# Designing a minibinder for a bacterial DUF192 protein

The target is a bacterial DUF192 domain-containing protein.

Target sequence: MRMARAVHLKTGEVFADQVGVATTFYQRTRGLLGRSAVKNGEGLYIPRCKSIHTFFMRFPIDILFLDKDHGVTRMIPCLVPFRIAVGPWPTCSVLELQCGTLGEGRFDMGDTISFLP

Starting binder sequence: QSIEEIEKELEEEDEESPDFKKALNKAEDEFQKEMKKIAKLYESGNKKEAKKLAKALEKEMMSVMRKIYKKYGKPYEQ

Computed backbone of the complex, before any changes:
Amino acid sequence: MRMARAVHLKTGEVFADQVGVATTFYQRTRGLLGRSAVKNGEGLYIPRCKSIHTFFMRFPIDILFLDKDHGVTRMIPCLVPFRIAVGPWPTCSVLELQCGTLGEGRFDMGDTISFLP
Amino acid sequence: QSIEEIEKELEEEDEESPDFKKALNKAEDEFQKEMKKIAKLYESGNKKEAKKLAKALEKEMMSVMRKIYKKYGKPYEQ
């Protein structure tokens, strides 16, 4: 799986340094399913995705919904298992993160996420 | 391959294959409706039945999505 570092553009902070990029059918369909945990700094970026579910997850996750320019369209801190979440227009991608990564007030709506190798 | 290159390739795929994108969207909408029903069942305390239905839906989703990818000549997961 290809990996990237996620940067909060406004602050320059690398808030997740082991972000997988879901490109294959299986990676995109499964997401983080089957994992026992999402470790600190881990995440999954799912391009061409407007919704996710947490069925069979064993732990909560943080979610950023992003538009075409990687601007935040919705934030969901610590989404519990067995839920579905849908990004509002103009969402076109999703970034799944360890629960707690978003924190309180670390991100604002419309903030840009930058991805580095 | 950068994320920007990956995203550009997906956009080009969507522009070249509008029927594929439409089929994916339709399938995803149908799965979203079923997932919402299962989530409500889980929340109401019927967790064992909800887990059973979710497992069945996961298998159906994989099958339907694989058929769509194959129908339009798109690579699907090994």

All structures and binding outcomes here are computed, not measured.

## 1. Position 55

What happens on changing the binder's lysine 55 to histidine? Predicted binding is about the same. Both side chains rest against target Phe56 from helix 3, so the ring seems to add little. The starting design remains the parent, the best design so far.

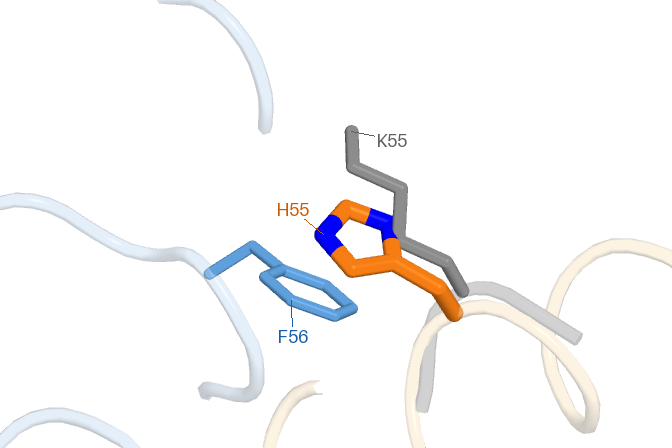
Lysine 55 to histidine beside target Phe56, with the old side chain gray, the new one orange and target residues blue. Only one of the repeated predictions is pictured each time, with dashes for its possible hydrogen bonds; the text counts only contacts that most of the models share.

## 2. Positions 38 and 77

How does the binder fare with isoleucine 38 to valine and glutamate 77 to aspartate? It is predicted to bind worse. The smaller valine in helix 2 still meets target Phe55, while tail residue 77 shifts from grazing target Tyr26 to touching Thr24. Binder Met35 and Glu43 lose packing against target Ile84 and Arg83, respectively, which may outweigh gains elsewhere.

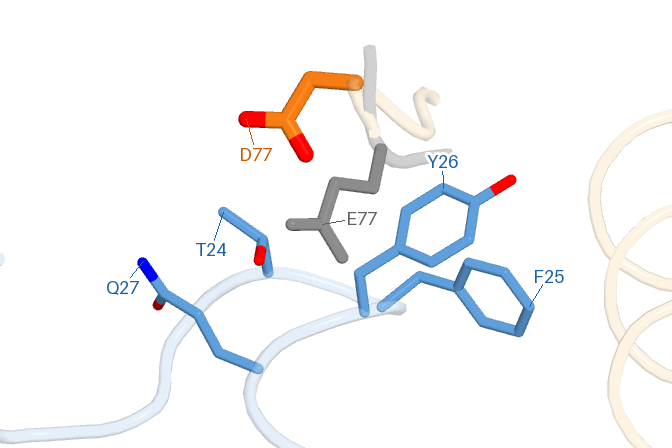
Glutamate 77 to aspartate near target Thr24 and Tyr26.

## 3. Positions 13 and 58

What follows from glutamate 13 to aspartate with glutamate 58 to aspartate? The modelled interface holds roughly steady. In helix 1, the shorter Asp13 loses the salt bridge to target Arg48. In helix 3, Asp58 keeps the one to target Arg30 and adds contact with Phe56.

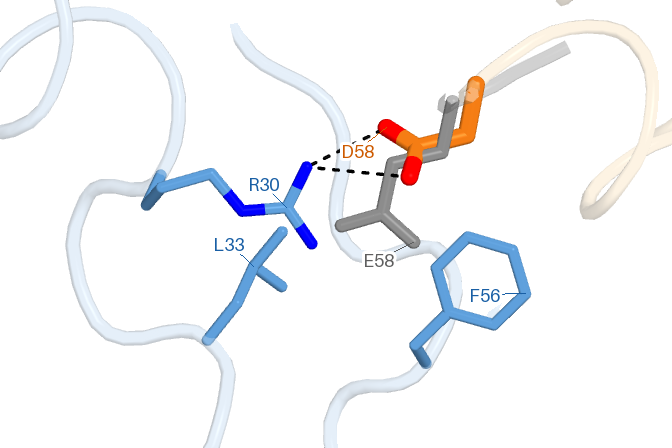
Glutamate 58 to aspartate near target Arg30 and Phe56.

## 4. Positions 69 and 77

What is the effect of tyrosine 69 to tryptophan with glutamate 77 to valine? The pair is predicted to impair binding severely. In the parent, Tyr69 of helix 3 lies against target Phe25, and Glu77 brushes target Tyr26. The variant cannot be placed reliably on the target, so contacts cannot explain the loss.

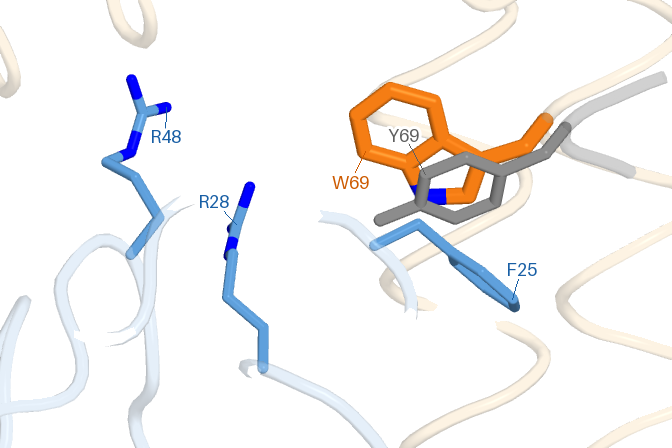
Tyrosine 69 to tryptophan near target Phe25 and Arg28.

## 5. Position 14

How does aspartate 14 to tryptophan affect the complex? It is expected to hurt. The helix 1 aspartate forms a salt bridge with target Arg48, whereas tryptophan only leans on that arginine. Binder Glu13 loses its bridge to Arg48 too, suggesting that a ring substitutes poorly for charge pairing here.

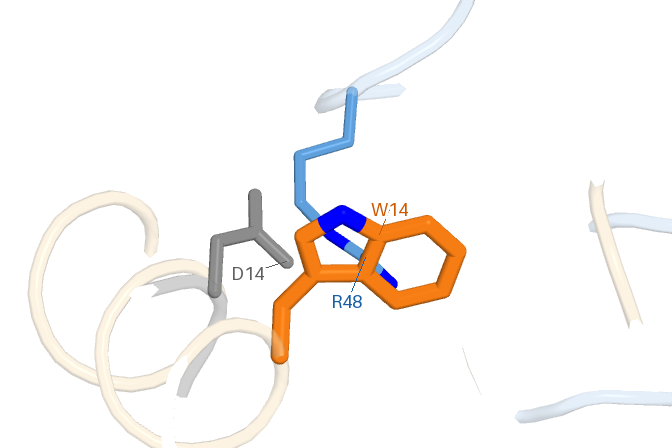
Aspartate 14 to tryptophan beside target Arg48.

## 6. Positions 69 and 77

What about tyrosine 69 to tryptophan with glutamate 77 to isoleucine? This variant is predicted to bind far worse, and its placement is again uncertain. The bulkier ring may not fit against target Phe25. However, both tryptophan 69 variants also put a branched hydrophobic residue at 77, so the cause is unresolved.

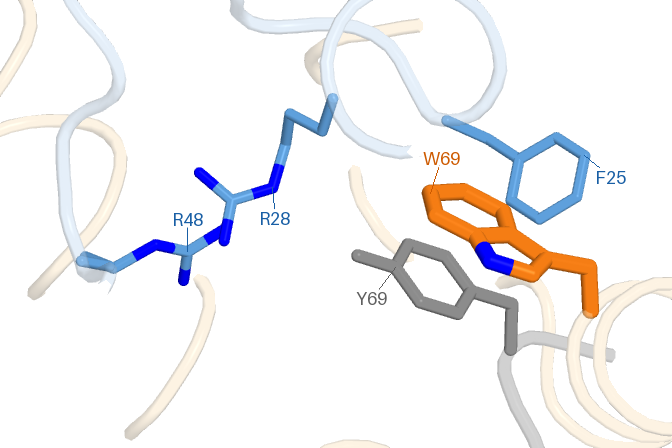
Tyrosine 69 to tryptophan, with target Phe25, Arg28 and Arg48.

## 7. Positions 13 and 58

What comes of glutamate 13 to tryptophan and glutamate 58 to tyrosine? Predicted binding hardly moves. The binder gives up these positions' salt bridges to target Arg48 and Arg30: Trp13 only skims Arg48, and Tyr58 settles against target Thr29. Neither bridge appears essential, although new packing may compensate.

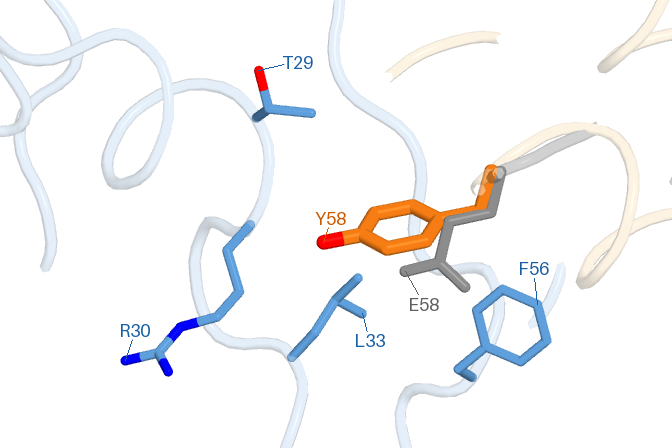
Glutamate 58 to tyrosine near target Thr29 and Arg30.

## 8. Positions 3 and 76

What do isoleucine 3 to valine and tyrosine 76 to methionine do? Together they are predicted to improve binding. Val3, in helix 1, keeps target Tyr45 and Phe115 but loses Val21. In the tail, Met76 retains target Phe25, adds a backbone-to-backbone hydrogen bond with it and reaches Tyr26. A better-seated tail is plausible, though neither substitution is tested alone. This variant becomes the parent.

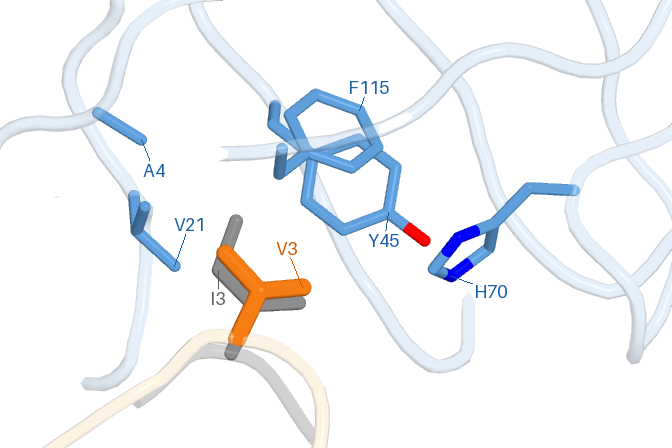
Isoleucine 3 to valine near target Val21, Tyr45 and Phe115.

## 9. Positions 13 and 42

How does the complex respond to glutamate 13 to aspartate with tyrosine 42 to isoleucine? The modelled interface deteriorates sharply. Asp13 loses the bridge to target Arg48. Ile42, in helix 2, still touches target Phe82, but its neighbor Glu43 stops packing against target Arg83. Since Asp13 is tolerated in variant 3, suspicion falls on the lost aromatic ring, without proof.

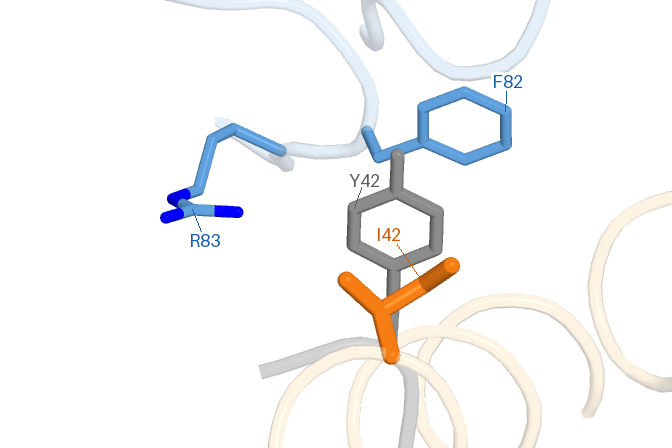
Tyrosine 42 to isoleucine beside target Phe82 and Arg83.

## 10. Position 36

Does lysine 36 to isoleucine matter? It makes little predicted difference. Both helix 2 side chains contact target Ile84, and lysine's hydrocarbon stem probably already supplies the nonpolar surface needed.

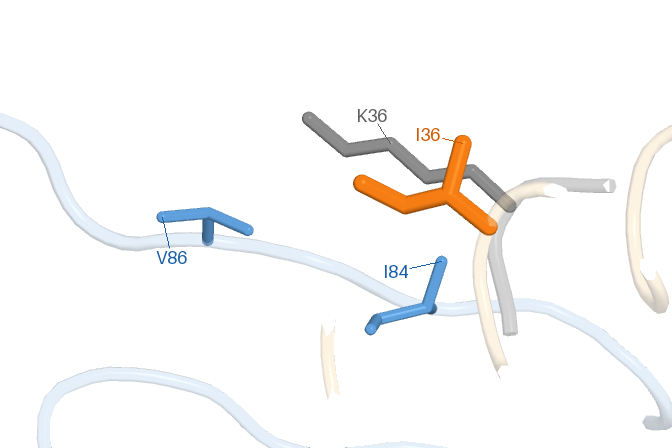
Lysine 36 to isoleucine near target Ile84 and Val86.

## 11. Positions 4 and 77

What results from glutamate 4 to alanine with glutamate 77 to asparagine? Binding is expected to stay much the same. Residue 4, in helix 1, loses only faint contact with target His70 and Phe115. Residue 77 leaves target Tyr26, which it contacts in this parent, and grazes Thr24. Both glutamates seem peripheral.

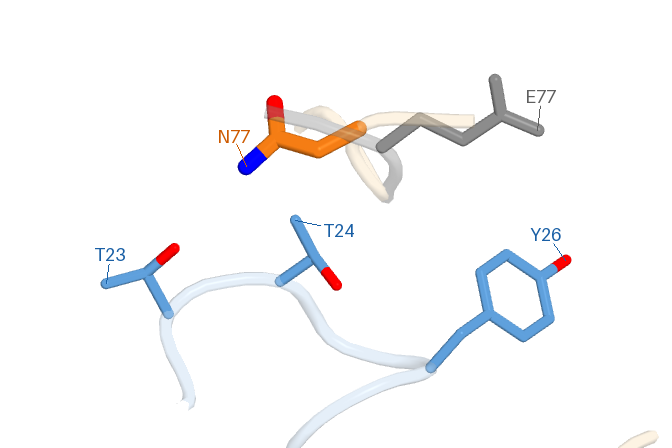
Glutamate 77 to asparagine near target Thr24 and Tyr26.

## 12. Position 32

What does glutamine 32 to tyrosine do? It is predicted to destabilize the complex. From helix 2, glutamine lies across target Ile84 and Val86. Tyrosine keeps Ile84 and hydrogen-bonds to the backbone of target Ser51 and Ile52, but loses Val86. The new bonds apparently do not repay the altered fit.

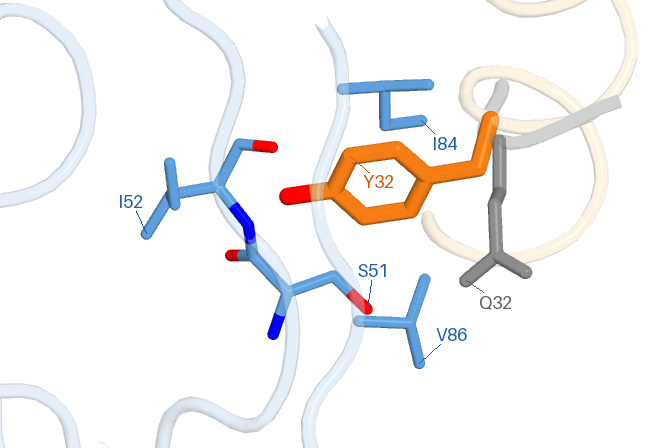
Glutamine 32 to tyrosine among target Ser51, Ile52, Ile84 and Val86.

## 13. Position 77

How does glutamate 77 to serine fare? The predicted effect is negligible. The tail residue trades target Tyr26 for Thr24, again suggesting that it needs no negative charge.

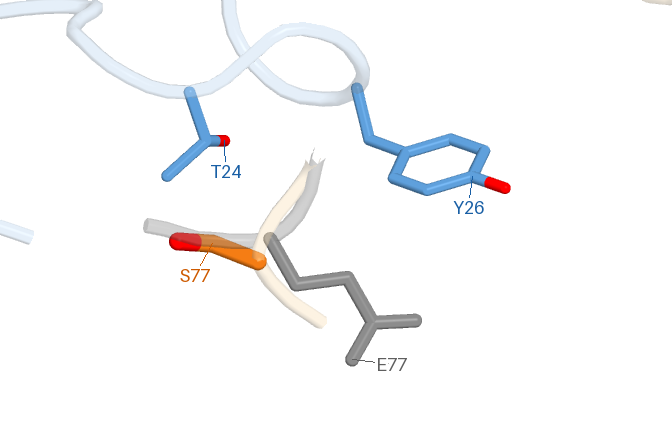
Glutamate 77 to serine near target Thr24 and Tyr26.

## 14. Position 58

What happens with glutamate 58 to leucine? The modelled interface improves. In this parent, Glu58 lacks its earlier salt bridge and only brushes target Leu33 and Phe56. Leucine nestles against target His53 and Phe56. Aspartate and tyrosine bring no gain in earlier paired substitutions, so a medium-sized aliphatic side chain may suit these rings best. Leu58 joins the parent.

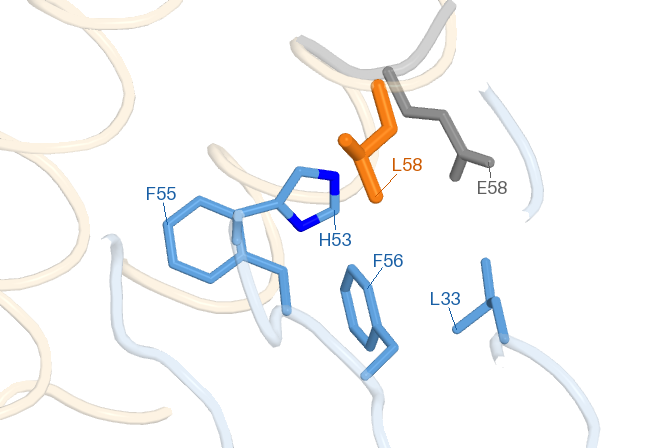
Glutamate 58 to leucine near target His53 and Phe56.

## 15. Position 39

What follows from alanine 39 to serine? Predicted binding stays about level. This helix 2 residue exchanges contact with target Phe55 for a hydrogen bond to the backbone of target Phe82, apparently an even trade.

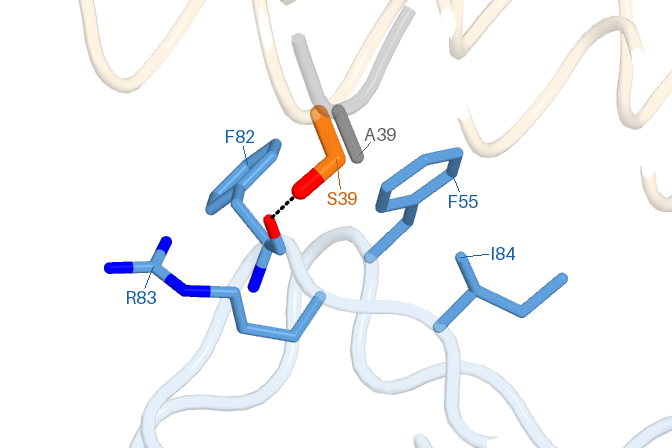
Alanine 39 to serine near target Phe55 and Phe82.

## 16. Positions 6 and 7

What is the result of isoleucine 6 to methionine and glutamate 7 to methionine? No clear change is predicted. In helix 1, residue 6 moves from target Thr23 to Arg2 and Val21. Residue 7 gives up hydrogen bonds to target Tyr45 and His70 for nonpolar contact with Val21, Tyr45 and Phe115. Binder Val3 loses those last two, so the packing seems merely redistributed.

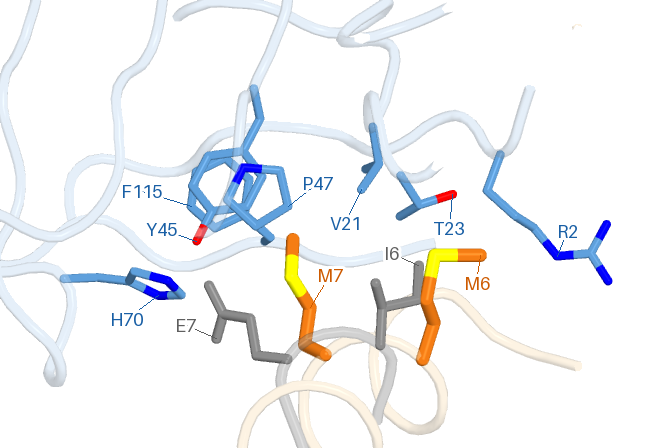
Isoleucine 6 to methionine and glutamate 7 to methionine near target Arg2, Val21, Tyr45 and Phe115.

## 17. Positions 39 and 54

How do alanine 39 to arginine and alanine 54 to glycine affect binding? They are expected to hurt badly. Arg39 leaves target Phe55 and brings a positive charge close to target Arg83. In helix 3, Ala54's contact with target Phe55 and Phe56 dwindles to a graze of Phe56. Repulsion, lost packing and glycine's tendency to loosen helices could all contribute.

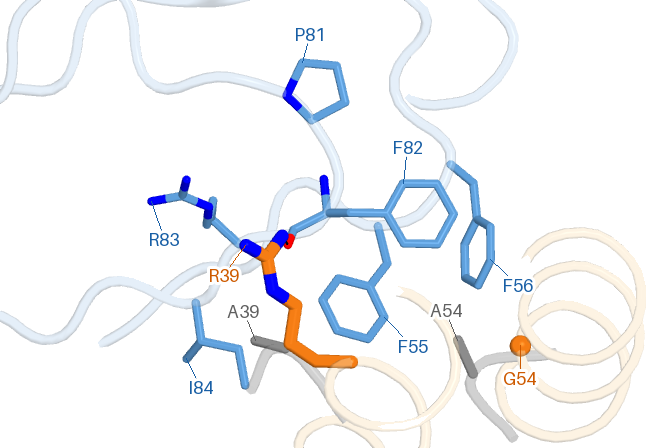
Alanine 39 to arginine and alanine 54 to glycine near target Phe55, Phe56 and Arg83.

## 18. Positions 24 and 66

What comes of leucine 24 to arginine with arginine 66 to lysine? The pair is predicted to stabilize the complex. In helix 2, Leu24 has no lasting target contact, whereas Arg24 lies against target Arg48 despite their like charges. In helix 3, Lys66 replaces a hydrogen bond to target Tyr26 with packing against Phe25 and Tyr26. Binder Leu10 also gains a backbone hydrogen bond to Arg48. The added contacts may outweigh repulsion, but neither substitution can be credited alone. Both enter the parent.

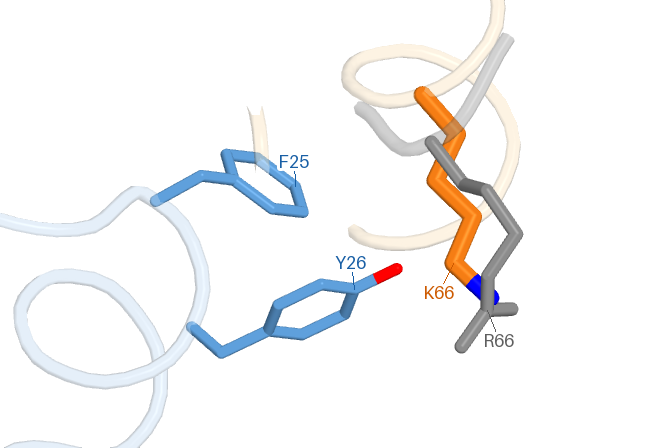
Arginine 66 to lysine beside target Phe25 and Tyr26.

## 19. Positions 1 and 35

What do glutamine 1 to glutamate and methionine 35 to alanine do? The modelled interface is essentially as good as before. The terminal residue still hydrogen-bonds to target Arg2, now through backbone. Ala35, in helix 2, keeps target Phe55 and Ile84 but loses His53. Binder Phe31 picks up that contact, perhaps compensating.

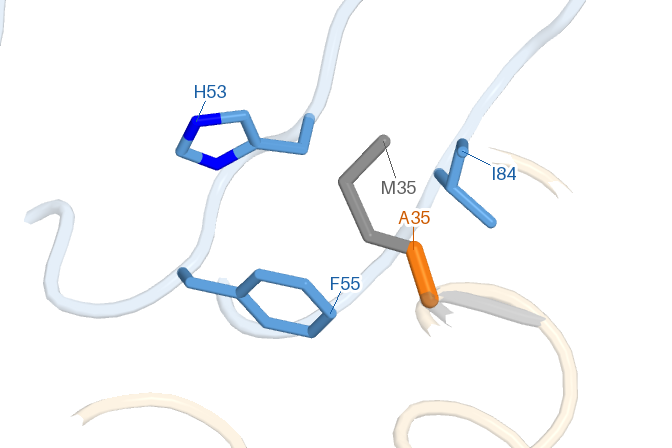
Methionine 35 to alanine near target His53, Phe55 and Ile84.

## What the target favors

The best design is variant 18, carrying Val3, Arg24, Leu58, Lys66 and Met76. It is predicted to bind far better than the start, with a confidently modelled interface.

Final binder sequence: QSVEEIEKELEEEDEESPDFKKARNKAEDEFQKEMKKIAKLYESGNKKEAKKLAKALLKEMMSVMKKIYKKYGKPMEQ

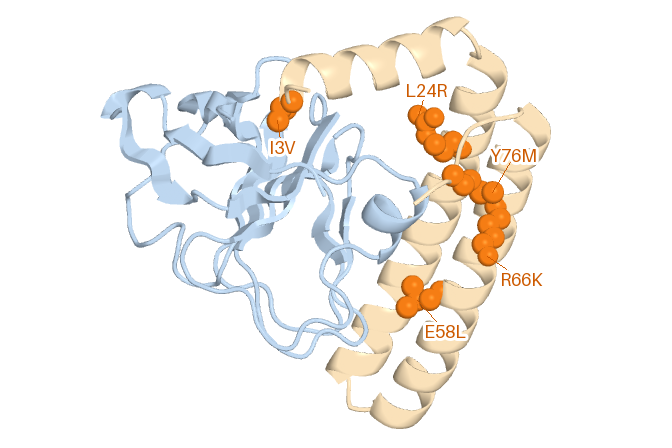
The final complex, with the target pale blue, the binder pale orange and side chains that differ from the start as orange spheres.

The predictions favor nonpolar cover for the target's aromatic patches. Around target His53, Phe55, Phe56 and Phe82, the binder supplies Ile38, Tyr42, Ala54 and Leu58, the last being the only gain traced to a single substitution. Around target Phe25 and Tyr26, it uses the flexible Met62, Met65, Lys66 and Met76, plus the ring of Tyr69. Binder Val3 covers target Tyr45 and Phe115.

Polar residues complete the modelled interface: binder Asp14 pairs with target Arg48, binder Glu43 with target Arg83, and binder Gln32 lies across target Ile84 and Val86. Binder positions 13, 36 and 55 appear tolerant, and 77 accepts serine or asparagine.

The predictions disfavor tryptophan at binder position 14 and tyrosine at 32. Evidence from paired substitutions also counsels against isoleucine at 42, arginine at 39 with glycine at 54, valine at 38 with aspartate at 77, and tryptophan at 69 with a branched hydrophobic residue at 77.